Substitutions in an antibody Fv against flavin reductase

The target is flavin reductase from Micromonosporaceae, possibly a single domain of it: MIGPQERWYRHMRRLAQRRYPTGRHLPAYSYSCQTCRDPWPCAPARLALLIGFRGDRVGLMMYLAVHLTRALRAMPDTHPALIAGQILYWVPRRRQ

The starting Fv, numbered sequentially along each of VH and VL: VH: QVQLVQSGAEVKKPGASVKVSCKASGYTFTLSQIHWVRQAPGQGLEWMGYIHAFSGSTKYHQNFKDRVTMTRDTSISTAYMELSRLRSDDTAVYYCARADILDDTLEFMDYWGQGTTVTVSS VL: DIVMSQSPSSLSASVGDRVTITCKSSQSIYYSDIGKDALAWYQQKPGKSPKLLIYWASTRASGVPDRFSGSGSGTDFTLTISSLQPEDFATYYCQQAADGNTFGQGTKLEIK

All structures, and all judgments of whether a substitution strengthens, weakens or maintains binding, are computed rather than measured.

1. VH Phe54 to Val, VH Leu102 to Gln and VL Asp33 to Val together come out behind in the prediction, so the starting design remains the incumbent, the best so far. Originally, Phe54 lies against target Met62, Tyr63 and Val66, Leu102 meets target Leu26, Ala45 and Leu49, and Asp33 pairs with target Arg54. The variant cannot be placed reliably, so lost hydrophobic packing and charge pairing are only plausible causes.

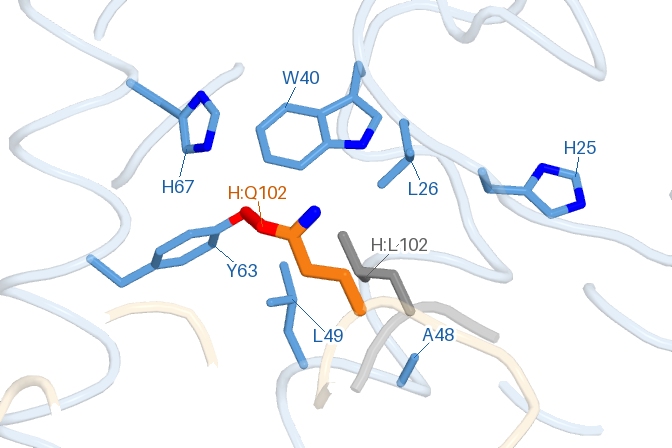
VH Leu102 to Gln, with the old side chain gray, the new one orange, and target residues including Leu26 and Leu49 blue. These views use one predicted model apiece and draw its polar contacts as dashes; a bond that most other predictions lack is treated as absent in the text.

2. VH Asp104 to Ser leaves predicted binding about the same and is not kept. The CDR-H3 aspartate only grazes target Thr22 and Gly23, whereas the serine residue hydrogen-bonds with target Tyr20, Pro21 and Gly23, largely through backbone atoms. These bonds may merely replace bonds to water.

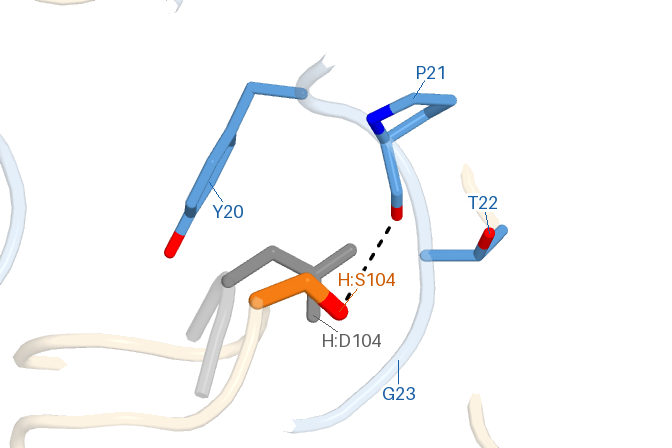
VH Asp104 to Ser beside target Tyr20, Pro21, Thr22 and Gly23.

3. VH Leu102 to Ala comes out level in the prediction, and the incumbent stays. Alanine retains target Leu26 but gives up Ala45 and Leu49, while neighboring VH Ile101 moves from target Leu49 to Phe53. A long side chain appears dispensable here.

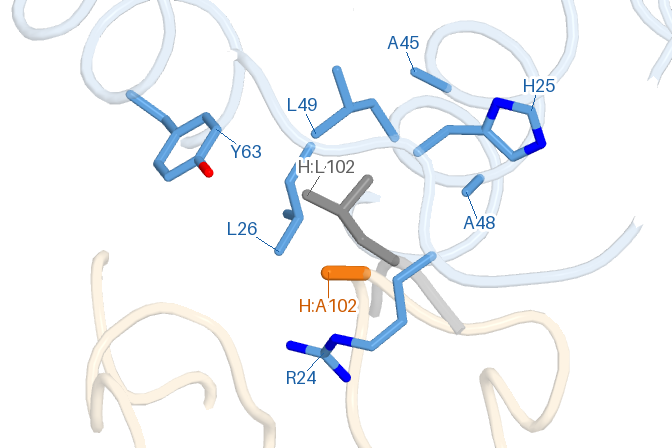
VH Leu102 to Ala among target Leu26, Ala45 and Leu49.

4. With VH Ile101 to Tyr, VH Glu107 to Tyr and VL Ile34 to Leu, the Fv is predicted to bind worse, and all are dropped. The original residues cover a hydrophobic helical surface formed by target Leu47, Leu49 and Ile51. The tyrosines may crowd it, but no dependable structure emerges to show this, and no single substitution can be blamed.

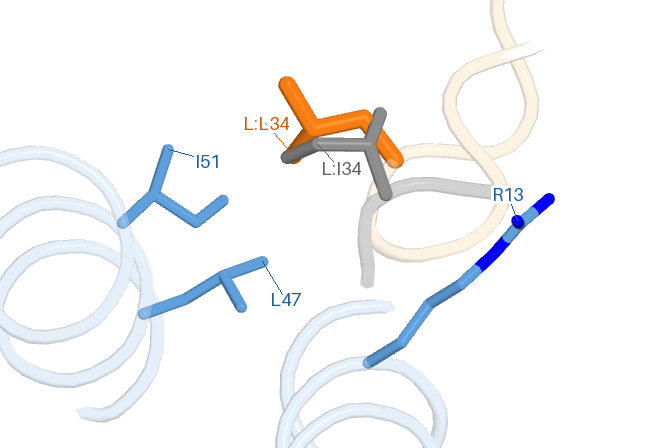
VL Ile34 to Leu near target Arg13, Leu47 and Ile51.

5. VH Glu107 to Leu comes out far ahead in the prediction and gives a new incumbent. Both side chains reach from CDR-H3 to target Ile51, and VH Ile101 now also touches target Phe53. The likely advantage is chemical: leucine covers the nonpolar isoleucine without the cost of drawing a carboxylate away from water.

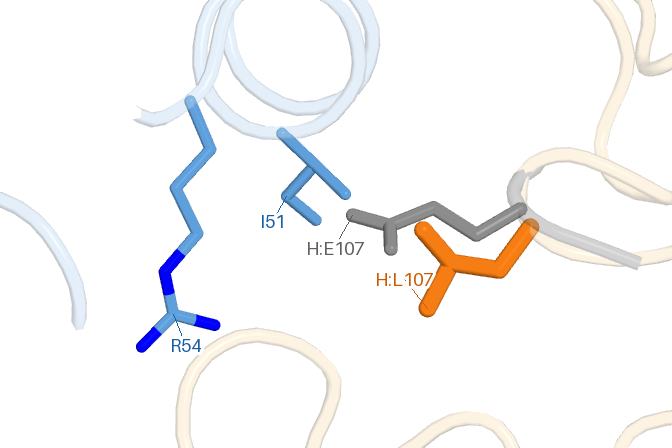
VH Glu107 to Leu beside target Ile51 and Arg54.

6. VH Phe54 to His with VH Asp104 to Tyr is far less likely to bind, by the model, and is discarded. In the incumbent, Phe54 of CDR-H2 nestles against target Phe53, Met62 and Tyr63, while Asp104 scarcely reaches the target. The more polar histidine may suit that patch poorly, but the variant has no trustworthy binding geometry, and the tyrosine could also contribute.

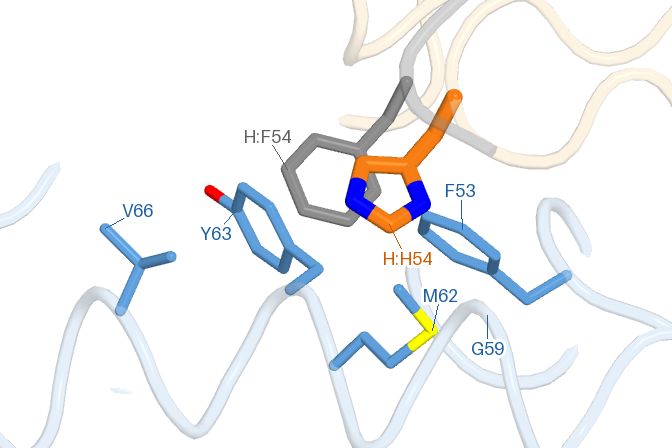
VH Phe54 to His among target Phe53, Met62, Tyr63 and Val66.

7. Pairing VH Asp103 to Glu with VH Leu107 to Asn makes predicted binding far worse, so neither is retained. Glu103 keeps the contact with target Arg24 and adds a salt bridge to it, but Asn107 nearly loses target Ile51. Given step 5, the loss of nonpolar packing probably outweighs anything the new charge pair offers.

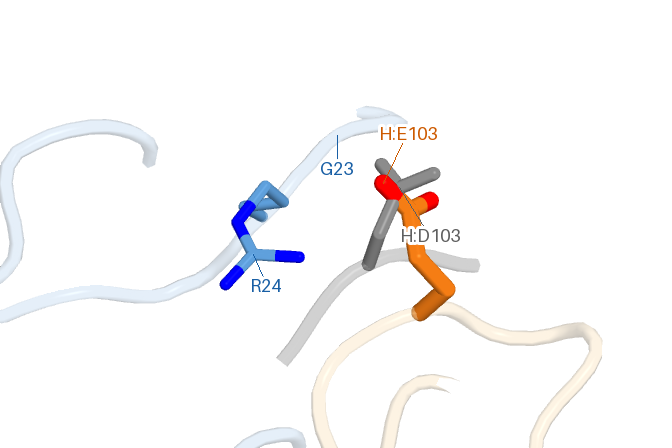
VH Asp103 to Glu beside target Gly23 and Arg24.

8. VH Ser57 to Phe and VH Asp104 to Ser together come out ahead in the prediction, and both enter the incumbent. Where Ser57 of CDR-H2 only brushes target Asp56, the phenyl ring rests across the loop at Gly55 and Asp56. Ser104 meets target Pro21, and nearby VH Asp103 and Leu106 engage target Tyr20. VL Ser32 gains a backbone hydrogen bond to target Gln17, while VL Tyr31 loses its hydrogen bond to target Arg54. Because Ser104 alone is neutral in step 2, Phe57 is the likelier source of the gain.

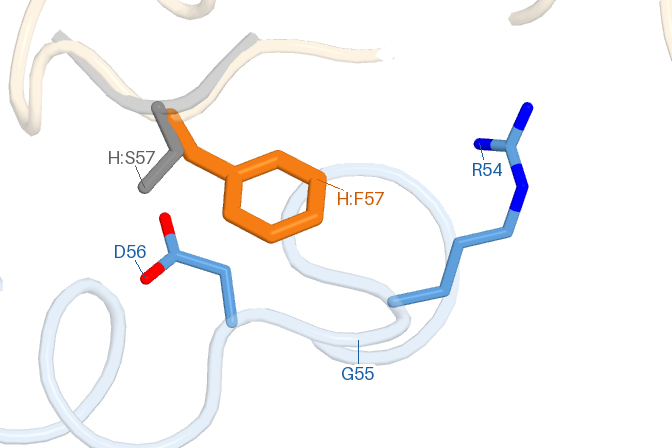
VH Ser57 to Phe beside target Arg54, Gly55 and Asp56.

9. For VH Tyr50 to Leu, the model finds binding about as likely as before, and tyrosine stays. Its glancing contact with target Arg54 disappears, while VH His52, also in CDR-H2, gains hydrogen bonds to target Gly52 and Asp56. Position 50 seems peripheral, and again added hydrogen bonds bring no clear net benefit.

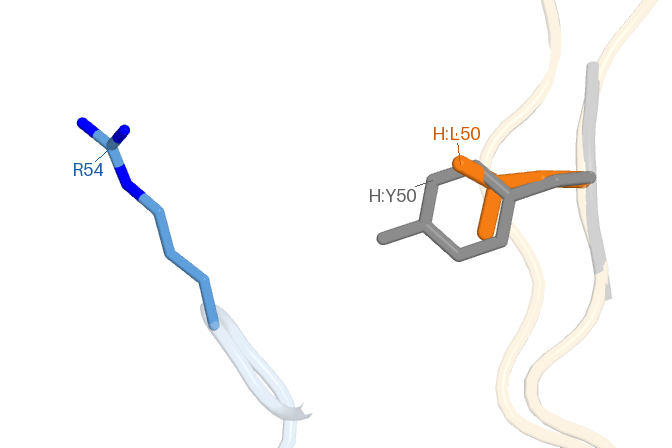
VH Tyr50 to Leu near target Arg54.

10. The combination of VH Leu102 to Val, VL Ile34 to Phe and VL Lys36 to Asp is predicted to bind better and becomes the incumbent. Val102 keeps target Leu26 and trades Ala45 and Leu49 for Arg24. In CDR-L1, Phe34 keeps target Ile51, exchanges Tyr20 for Leu47 and bonds through its backbone to Gln17. Asp36 replaces a lysine that hardly reaches target Pro21 and forms a salt bridge with target Arg14. The Fv also shifts, bringing VH Leu107 and VL Tyr31 against target Arg54 while shedding the contacts of VH Asp103 with target Tyr20 and Arg24. Charge complementarity and aromatic packing may both help, but their shares cannot be separated.

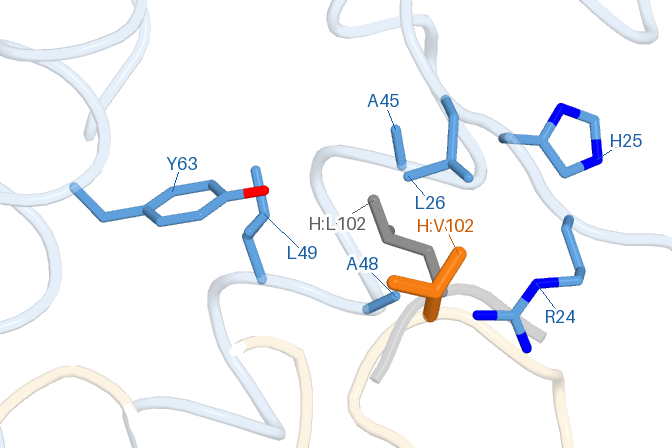
VH Leu102 to Val among target Arg24, Leu26, Ala45 and Leu49.

11. VH Phe57 to Gly falls behind in the prediction, and phenylalanine is retained. Without the ring, packing against target Gly55 and Asp56 dwindles to a faint touch on Asp56, and the Fv changes position. This supports the reading of step 8, although glycine may also loosen CDR-H2.

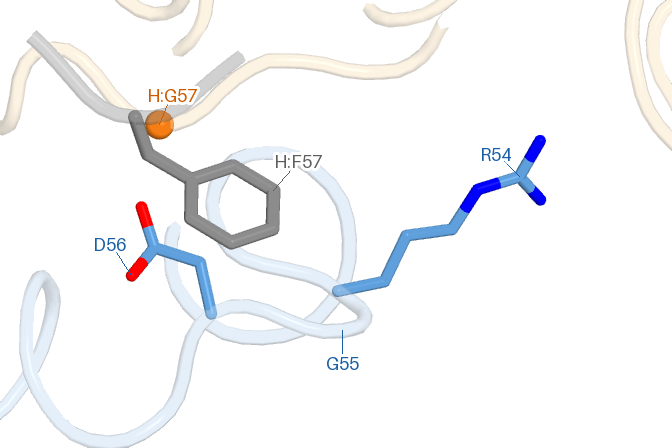
VH Phe57 to Gly beside target Gly55 and Asp56.

12. VH Phe57 to Ile plus VL Tyr31 to Phe is predicted to bind far worse and is set aside. Ile57 holds target Asp56 but not Gly55, while Phe31 meets target Ile51 and Arg54 just as tyrosine does. Elsewhere, VH Val102 parts from target Arg24 and VH Leu107 from target Arg54. The flat ring at 57, the hydroxyl at 31 or both may matter, but these modest changes do not fully explain so large a drop.

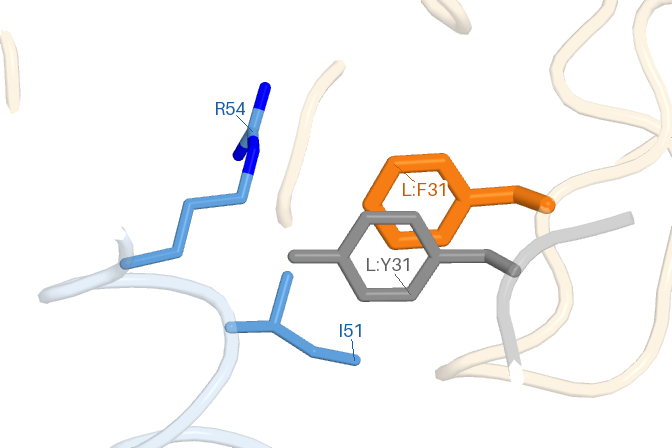
VL Tyr31 to Phe beside target Ile51 and Arg54.

13. VH Val102 to Asp with VL Gly35 to Tyr comes out far behind in the prediction, leaving the incumbent unchanged. Asp102 turns the contact with target Arg24 into a salt bridge, and Tyr35 leans on target Arg13, which glycine hardly reaches. However, VL Tyr31 loses target Ile51. A carboxylate against target Leu26 may be costly, or replacing glycine may strain CDR-L1.

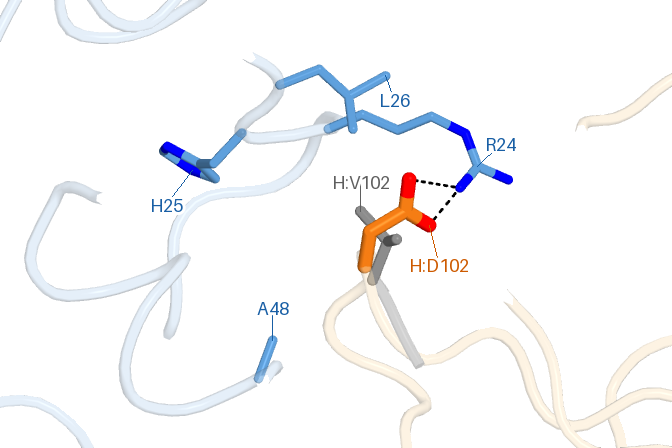
VH Val102 to Asp near target Arg24, His25 and Leu26.

14. VH Val102 to Pro makes binding less likely, by the model, and valine stays. Proline touches the same target residues, Arg24 and Leu26, but VH Ile101 loses target Phe53 and VH Leu107 loses target Arg54. Its constrained backbone probably disturbs the rest of CDR-H3.

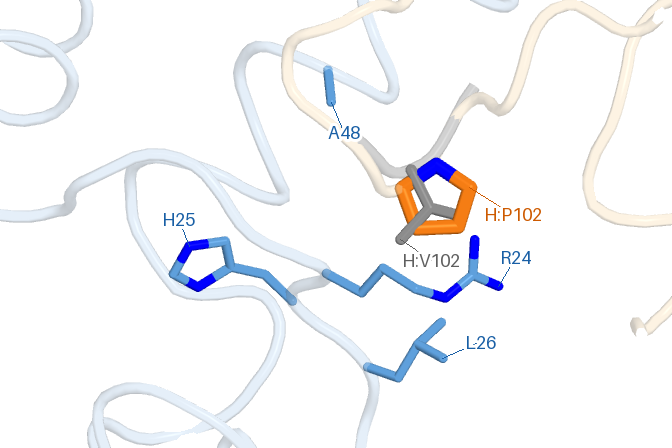
VH Val102 to Pro near target Arg24, Leu26 and Ala48.

15. VL Tyr31 to Arg is predicted to bind worse and is not adopted. Tyrosine lies against target Ile51 and Arg54, whereas arginine gives up that packing and sets a positive charge near Arg54, which also loses contact with VH Leu107. Repulsion and the missing ring are both plausible causes.

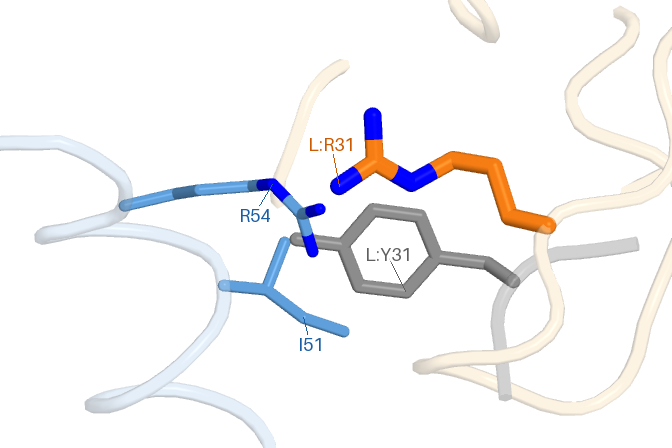
VL Tyr31 to Arg beside target Ile51 and Arg54.

The best design overall is the incumbent from step 10, which is predicted to bind far better than the start and has a confidently modelled interface. It carries VH Phe57, Val102, Ser104 and Leu107, with VL Phe34 and Asp36.

Its sequence is: VH: QVQLVQSGAEVKKPGASVKVSCKASGYTFTLSQIHWVRQAPGQGLEWMGYIHAFSGFTKYHQNFKDRVTMTRDTSISTAYMELSRLRSDDTAVYYCARADIVDSTLLFMDYWGQGTTVTVSS VL: DIVMSQSPSSLSASVGDRVTITCKSSQSIYYSDFGDDALAWYQQKPGKSPKLLIYWASTRASGVPDRFSGSGSGTDFTLTISSLQPEDFATYYCQQAADGNTFGQGTKLEIK

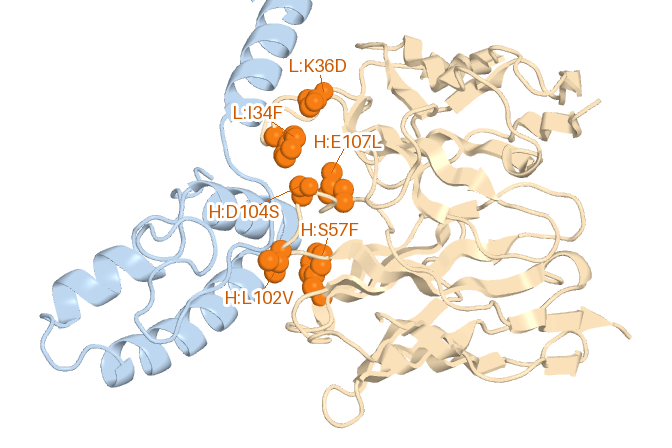
The final complex, with the target pale blue, the Fv pale orange and the side chains that differ from the start as orange spheres.

Against this target, the predictions favor nonpolar cover for the helical surface around target Ile51. Leucine at VH 107 has the clearest support, accompanied by VH Leu106 and the rings of VL Tyr31 and Phe34. They also favor aromatic residues in CDR-H2, with VH Phe57 over target Gly55 and Asp56 and, less certainly, VH Phe54 against target Phe53, Met62 and Tyr63. Acidic residues meet the target's arginines: VH Asp100 pairs with Arg24, VL Asp36 with Arg14, and VL Asp37 with Arg10 and Arg14, though none is tested alone. VH 102 accepts small or medium aliphatic side chains.

The predictions disfavor glutamate at VH 107, glycine at VH 57, proline at VH 102 and arginine at VL 31. Combined substitutions also cast doubt on polar residues at VH 54, 102 and 107. An added salt bridge or hydrogen bond does not by itself assure better predicted binding, especially when nonpolar packing is lost alongside it.